The antibody Fv in this series covers a mostly helical surface of a glutaredoxin from Gammaproteobacteria, where a hydrophobic patch lies beside a helix rich in charged side chains. All structures and changes in binding described here are predictions, not measurements.

The target sequence is: MSHVVLFGTRFCPFCTAARRLLTAKGIDYQDISIDNNAELRGKLIAKSGRNTVPQIWFGTQHIGGFDELRDLERQGTFDAVLQAGVESGETVSI

The starting design is: VH: QVQLVQSGAEVKKPGASVKVSCKASGYSFILAYIHWVRQAPGQGLEWMGRISPFGGSTKYAPRLQDRVTMTRDTSTSTVYMELSSLRSEDTAVYYCARERLLEPLPLDVWGQGTTVTVSS VL: DVVMTQSPLSLPVTLGQPASISCKSSQSLLSRDGETDLNWFQQRPGQSPRRLIYKLSNRASGVPDRFSGSGSGTDFTLKISRVEAEDVGVYYCMQDVKFPFTFGQGTRLEIK

Numbering runs sequentially along each chain and follows no antibody scheme. Binder residues are marked heavy-chain or light-chain, and all others belong to the target. Each variant is built on the running best and compared with it.

What does heavy-chain p.Leu102Gly do in CDR-H3? The variant ranks lower than the start. The leucine rests against target Ala17, and with glycine the complex cannot be modelled reliably. Removing the side chain probably costs hydrophobic contact and loosens the loop.

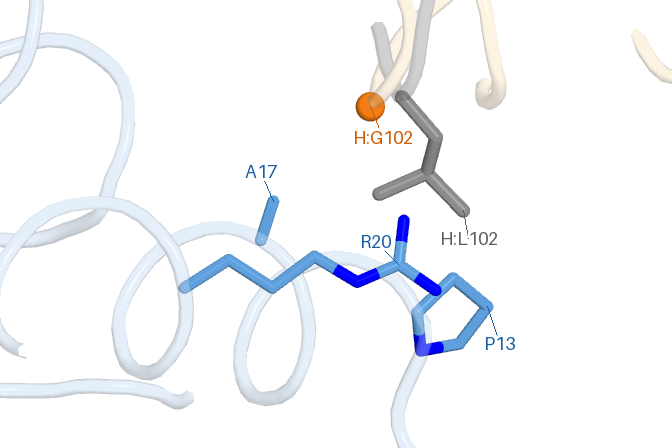
Heavy-chain p.Leu102Gly, with the old side chain in gray, the new residue in orange and target Pro13, Ala17 and Arg20 in blue. Dashes in these pictures mark polar contacts in a single prediction; a bond that most other predictions lack is treated as absent in the text.

How does heavy-chain p.Arg50Asn/p.Phe54Trp fare in CDR-H2? It ranks lower. The arginine forms a salt bridge with target Asp71, and the phenylalanine lies against Phe14 and Thr52. Asparagine has no charge and tryptophan needs more room, but the variant's placement is uncertain and either could be responsible.

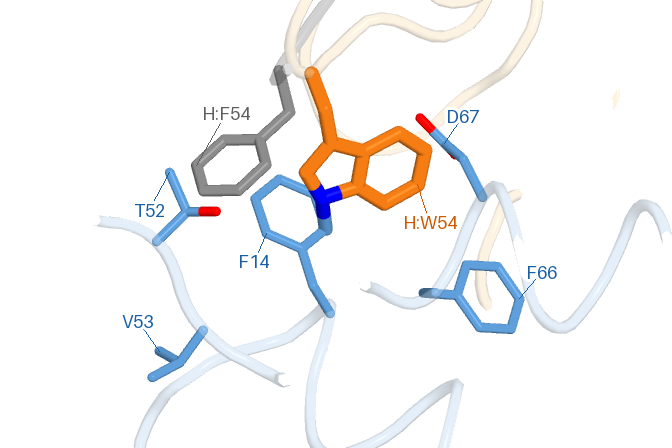
Heavy-chain p.Phe54Trp among target Phe14, Thr52, Val53, Phe66 and Asp67.

What about heavy-chain p.Ile30Leu/p.Arg100Leu, in CDR-H1 and CDR-H3? The ranking is about level, so the start remains the running best. Before and after, these positions only graze target Phe14 and Arg70 respectively, which may be why even losing a charge matters little.

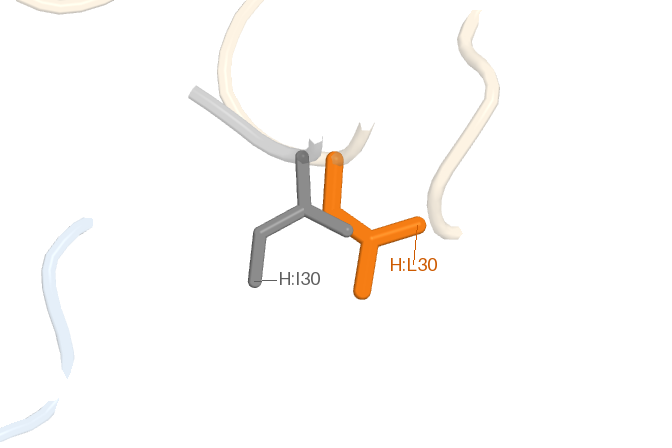
Heavy-chain p.Ile30Leu, with no target residue near enough to draw.

Where does heavy-chain p.Ser52Tyr/p.Ser57Glu/p.Glu99Trp land? It ranks lower, with no dependable pose. The CDR-H2 serines hydrogen-bond to target Asp67, while the CDR-H3 glutamate forms salt bridges with Arg70 and Arg74. Bulky rings at these polar sites and a new acid near Asp67 could each do harm.

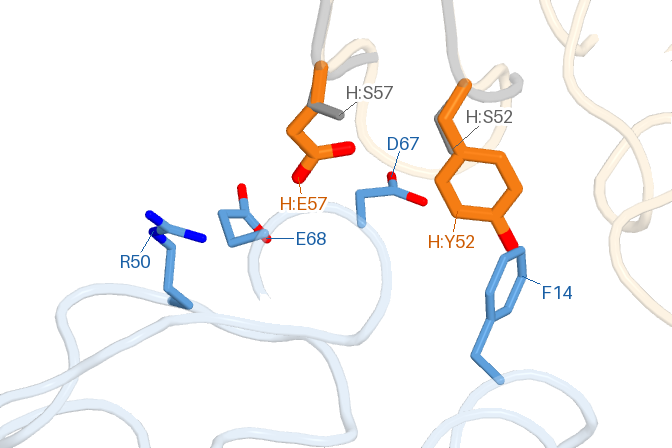
Heavy-chain p.Ser52Tyr/p.Ser57Glu laid onto the earlier pose, with target Phe14, Arg50, Asp67 and Glu68.

What happens with heavy-chain p.Tyr33Glu in CDR-H1? This replacement ranks lower. The tyrosine hydrogen-bonds to target Asp67 and leans on Asp67 and Arg70. Glutamate yields no trustworthy structure, but it lacks the ring and would plausibly repel the aspartate.

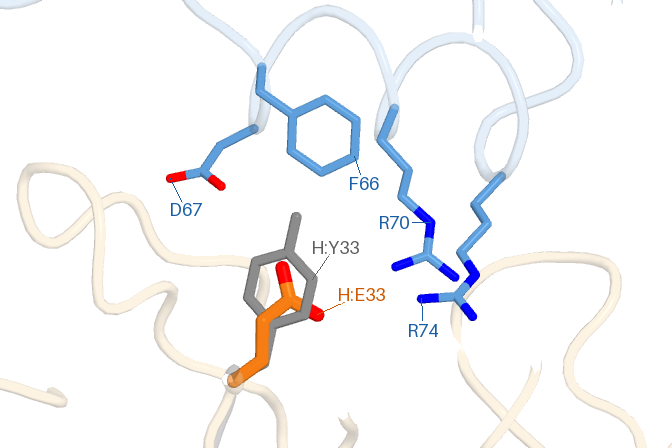
Heavy-chain p.Tyr33Glu laid onto the earlier pose, beside target Phe66, Asp67, Arg70 and Arg74.

How does heavy-chain p.Leu102Thr compare? It ranks lower, and its position on the target is unresolved. Threonine is shorter and more polar than the leucine that meets Ala17. Together with the glycine result, this suggests that the site prefers a sizeable hydrophobic side chain.

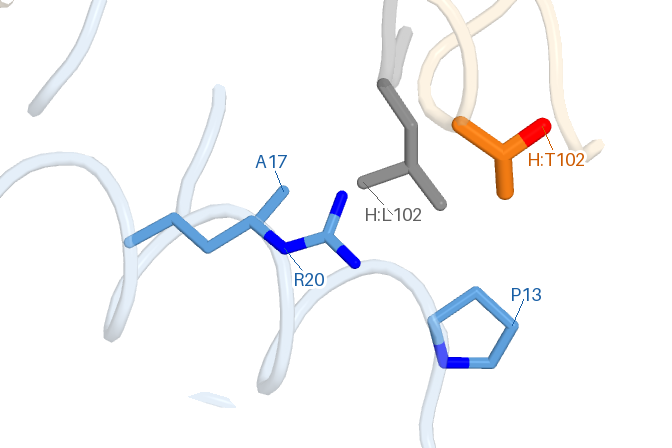
Heavy-chain p.Leu102Thr near target Pro13, Ala17 and Arg20.

What comes of heavy-chain p.Ile30Leu/p.Leu31Ile with light-chain p.Phe101Ile? The combination ranks lower and cannot be placed with confidence. Heavy-chain Ile30 is peripheral, but heavy-chain Leu31 sits against target Pro13, and light-chain Phe101 in CDR-L3 against Arg74. Reshaping those contacts is the likelier cause, although neither is tested alone.

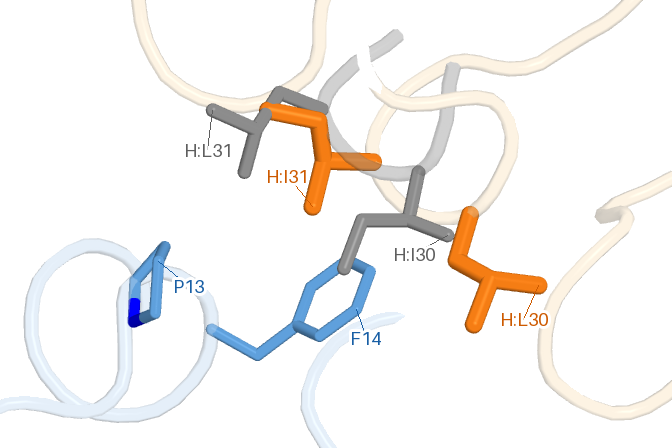
Heavy-chain p.Ile30Leu/p.Leu31Ile beside target Pro13 and Phe14.

What does heavy-chain p.Leu101Ile do in CDR-H3? It ranks higher and becomes the running best. Both isomers nestle against target Phe14 and Phe66, while elsewhere light-chain Arg32 loses its salt bridge with Glu73. Branching closer to the backbone may suit the aromatic patch, but the contacts do not explain the gain.

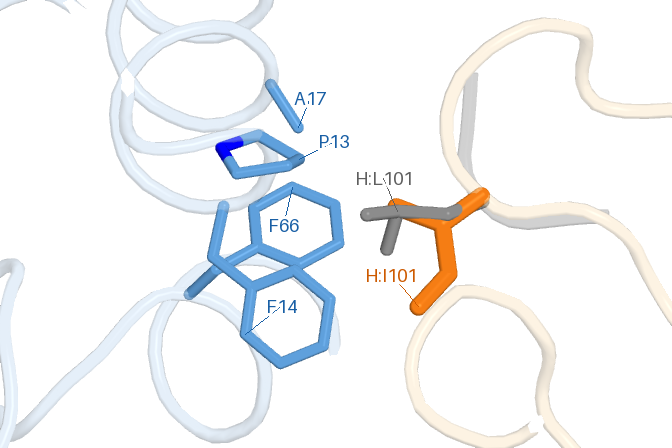
Heavy-chain p.Leu101Ile among target Pro13, Phe14, Ala17 and Phe66.

How does heavy-chain p.Leu102Gly behave next to that isoleucine? It ranks lower. In the running best, the leucine touches target Pro13 and its backbone hydrogen-bonds to Arg20. Glycine again leaves the pose uncertain, so the side chain appears useful with either neighbour.

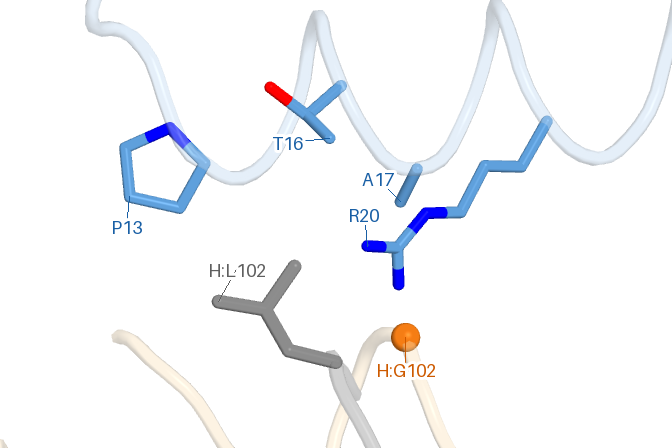
Heavy-chain p.Leu102Gly with target Pro13, Thr16, Ala17 and Arg20.

What is the effect of heavy-chain p.Tyr33Leu? The variant ranks far lower, without a reliable model. Leucine cannot reproduce the tyrosine's hydrogen bond to target Asp67 or offer a flat ring to Arg70. Since an acidic and a neutral replacement both lose ground, the tyrosine's own chemistry seems to matter.

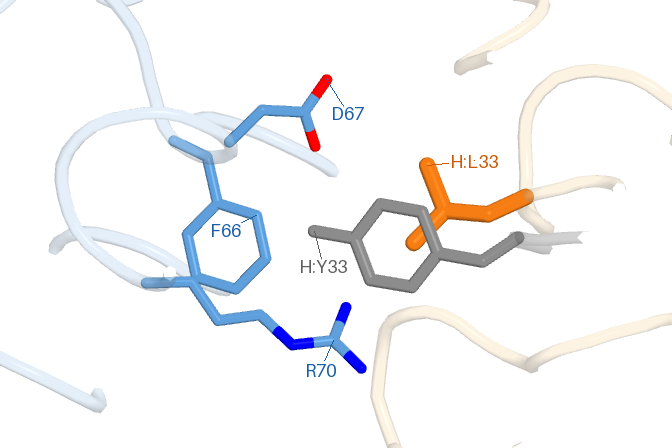
Heavy-chain p.Tyr33Leu facing target Phe66, Asp67 and Arg70.

And heavy-chain p.Tyr33Met/p.Arg50Lys with light-chain p.Lys98Glu? This set ranks far lower, and its geometry is uncertain. Methionine removes the hydroxyl that serves target Asp67, and lysine may not reach Asp71 as arginine does. The light-chain replacement reverses a charge at the fringe of Arg74 and Gly76. Their effects cannot be separated.

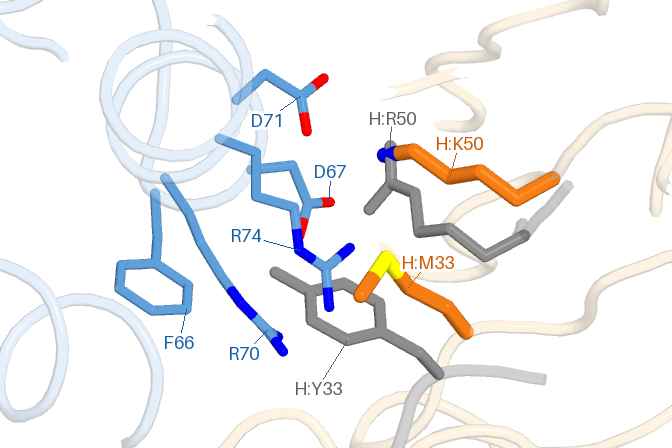
Heavy-chain p.Tyr33Met/p.Arg50Lys with target Phe66, Asp67, Arg70, Asp71 and Arg74.

How does light-chain p.Lys98Arg/p.Phe99Tyr fare in CDR-L3? It ranks far higher, and both replacements are carried forward. Where the lysine only brushes the target, arginine hydrogen-bonds to the Glu73 backbone and lies against Gly76. Tyrosine keeps the phenylalanine's packing and backbone hydrogen bond with Arg74 and adds a hydrogen bond to that residue, though it no longer rests on Asp71.

Both new side chains seem suited to the polar groups around the helix end, and neither can take sole credit. Elsewhere, heavy-chain Ile101 gains contact with Ala17 and heavy-chain Pro104 with Arg70, while heavy-chain Tyr33 loses its packing on Arg70.

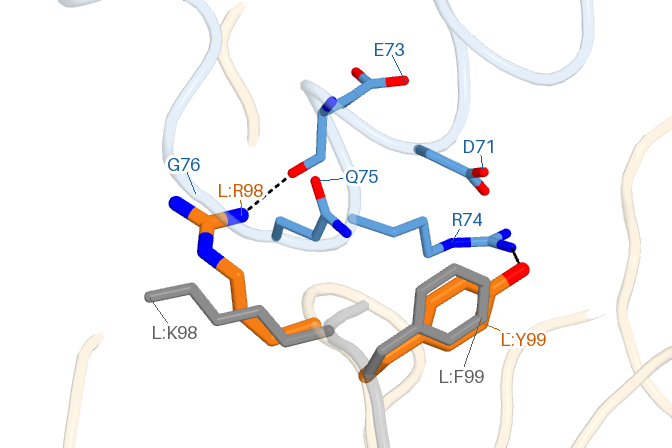
Light-chain p.Lys98Arg/p.Phe99Tyr beside target Asp71, Glu73, Arg74, Gln75 and Gly76.

What follows from heavy-chain p.Ile30Phe/p.Pro104Gln, in CDR-H1 and CDR-H3? The pair ranks lower. Locally little changes, as phenylalanine still only skims target Phe14 and glutamine still meets Arg70. However, heavy-chain Leu31 loses Pro13, heavy-chain Ile101 loses Ala17, and heavy-chain Ser57 loses its hydrogen bond to Asp67. The cost may come from a shift in how the loops sit.

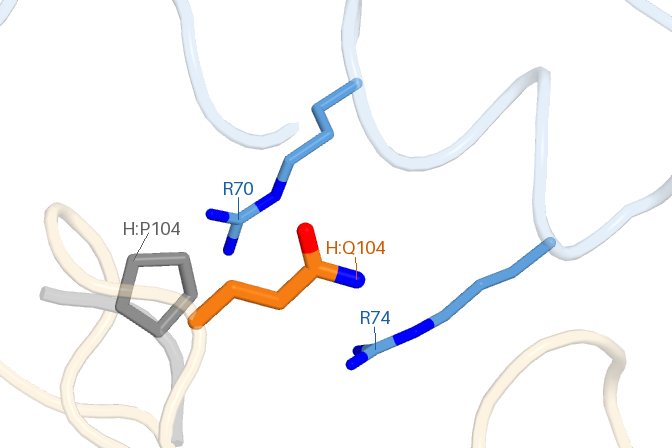
Heavy-chain p.Pro104Gln near target Arg70 and Arg74, with the old binder laid onto the new pose.

Where does light-chain p.Tyr99Glu/p.Phe101Tyr place? It ranks lower. Glutamate gains a salt bridge with target Arg70 and a hydrogen bond to Gln75, but it sits near the like-charged Asp71 and gives up the side-chain hydrogen bond to Arg74. The new tyrosine trades the phenylalanine's packing on Arg74 for hydrogen bonds to Arg70 and Arg74, and heavy-chain Arg50 ends up close to Arg70. Repulsion and the cost of burying polar groups may outweigh the new bonds.

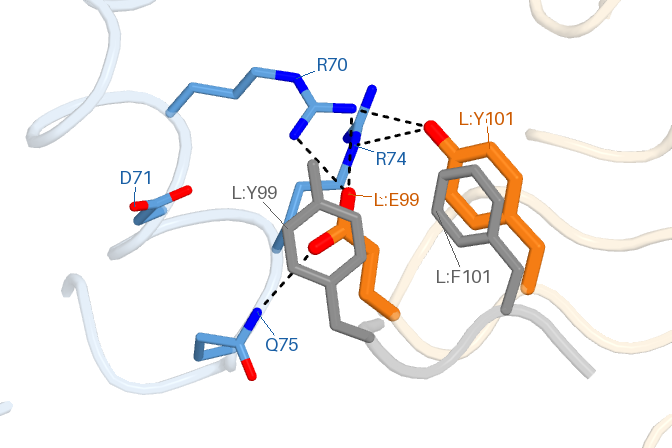
Light-chain p.Tyr99Glu/p.Phe101Tyr with target Arg70, Asp71, Arg74 and Gln75.

What does heavy-chain p.Phe54Asn/p.Leu102Ile/p.Pro104Gly bring? The result ranks far lower. Asparagine gives up the ring's packing on target Phe14 and Thr52, and glycine scarcely reaches Arg70. Isoleucine contacts Pro13, Phe14 and Ala17, but lacks the leucine's Thr16 contact and backbone hydrogen bond to Arg20. Despite some new contacts elsewhere, heavy-chain Tyr33 and heavy-chain Ser57 both let go of Asp67, suggesting a broad disturbance.

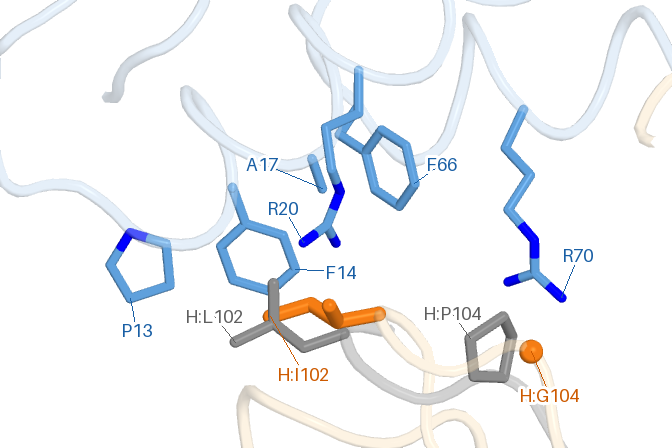
Heavy-chain p.Leu102Ile/p.Pro104Gly near target Pro13, Phe14, Ala17, Arg20 and Arg70, with the old binder laid onto the new pose.

How does heavy-chain p.Leu105Tyr with light-chain p.Ser31Arg/p.Val97Lys compare? It ranks higher and becomes the running best. The CDR-H3 position has no steady target contact with either side chain, and the CDR-L3 lysine, like the valine, only grazes Glu73 and Arg74. The CDR-L1 arginine, replacing a serine with no lasting contact, approaches the like-charged Arg70. Light-chain Arg32 loses both an unfavorable approach to Lys25 and a salt bridge with Asp79, and heavy-chain Pro104 leaves Arg70. These contacts do not account for the improvement.

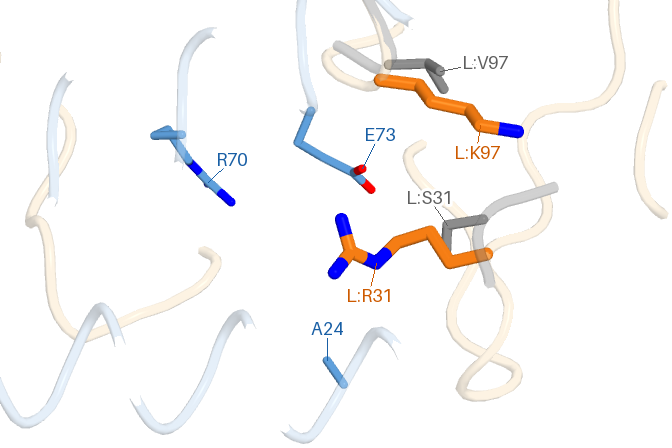
Light-chain p.Ser31Arg/p.Val97Lys near target Ala24, Arg70 and Glu73.

That variant is the best overall and ranks far higher than the start in predicted binding. It carries heavy-chain p.Leu101Ile/p.Leu105Tyr and light-chain p.Ser31Arg/p.Val97Lys/p.Lys98Arg/p.Phe99Tyr, and its interface is modelled with confidence.

Its sequence is: VH: QVQLVQSGAEVKKPGASVKVSCKASGYSFILAYIHWVRQAPGQGLEWMGRISPFGGSTKYAPRLQDRVTMTRDTSTSTVYMELSSLRSEDTAVYYCARERILEPYPLDVWGQGTTVTVSS VL: DVVMTQSPLSLPVTLGQPASISCKSSQSLLRRDGETDLNWFQQRPGQSPRRLIYKLSNRASGVPDRFSGSGSGTDFTLKISRVEAEDVGVYYCMQDKRYPFTFGQGTRLEIK

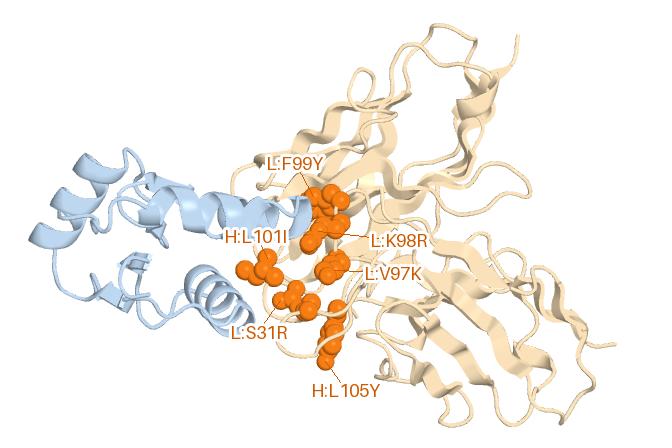
The whole final complex, with the target in pale blue, the binder in pale orange and side chains that differ from the start as orange spheres.

So what does this target want from a binder? Over Pro13, Phe14, Ala17 and Phe66, the predictions favor substantial hydrophobic side chains, supplied by the heavy-chain residues Leu31, Phe54, Ile101 and Leu102. Single replacements support isoleucine over leucine at heavy-chain position 101, and leucine over glycine or threonine at the next position.

Along the charged helix, they favor matched polar partners. Asp67 takes hydrogen bonds from the heavy-chain residues Tyr33, Ser52 and Ser57, with the clearest evidence for the tyrosine. Asp71 pairs with heavy-chain Arg50, Arg70 with heavy-chain Glu99, and Arg74 with that glutamate and light-chain Asp96. At the helix end, the preferred arrangement sets the light-chain aromatics Tyr99 and Phe101 against Arg74, with light-chain Arg98 reaching the Glu73 backbone.

The predictions argue against thinning the hydrophobic cover, replacing heavy-chain Tyr33 or placing acids beside Asp67 and Asp71. Variants that remove heavy-chain Pro104 or disturb the central salt bridges also rank lower, although that evidence, like the evidence against an acid beside Asp71, comes only from combined replacements.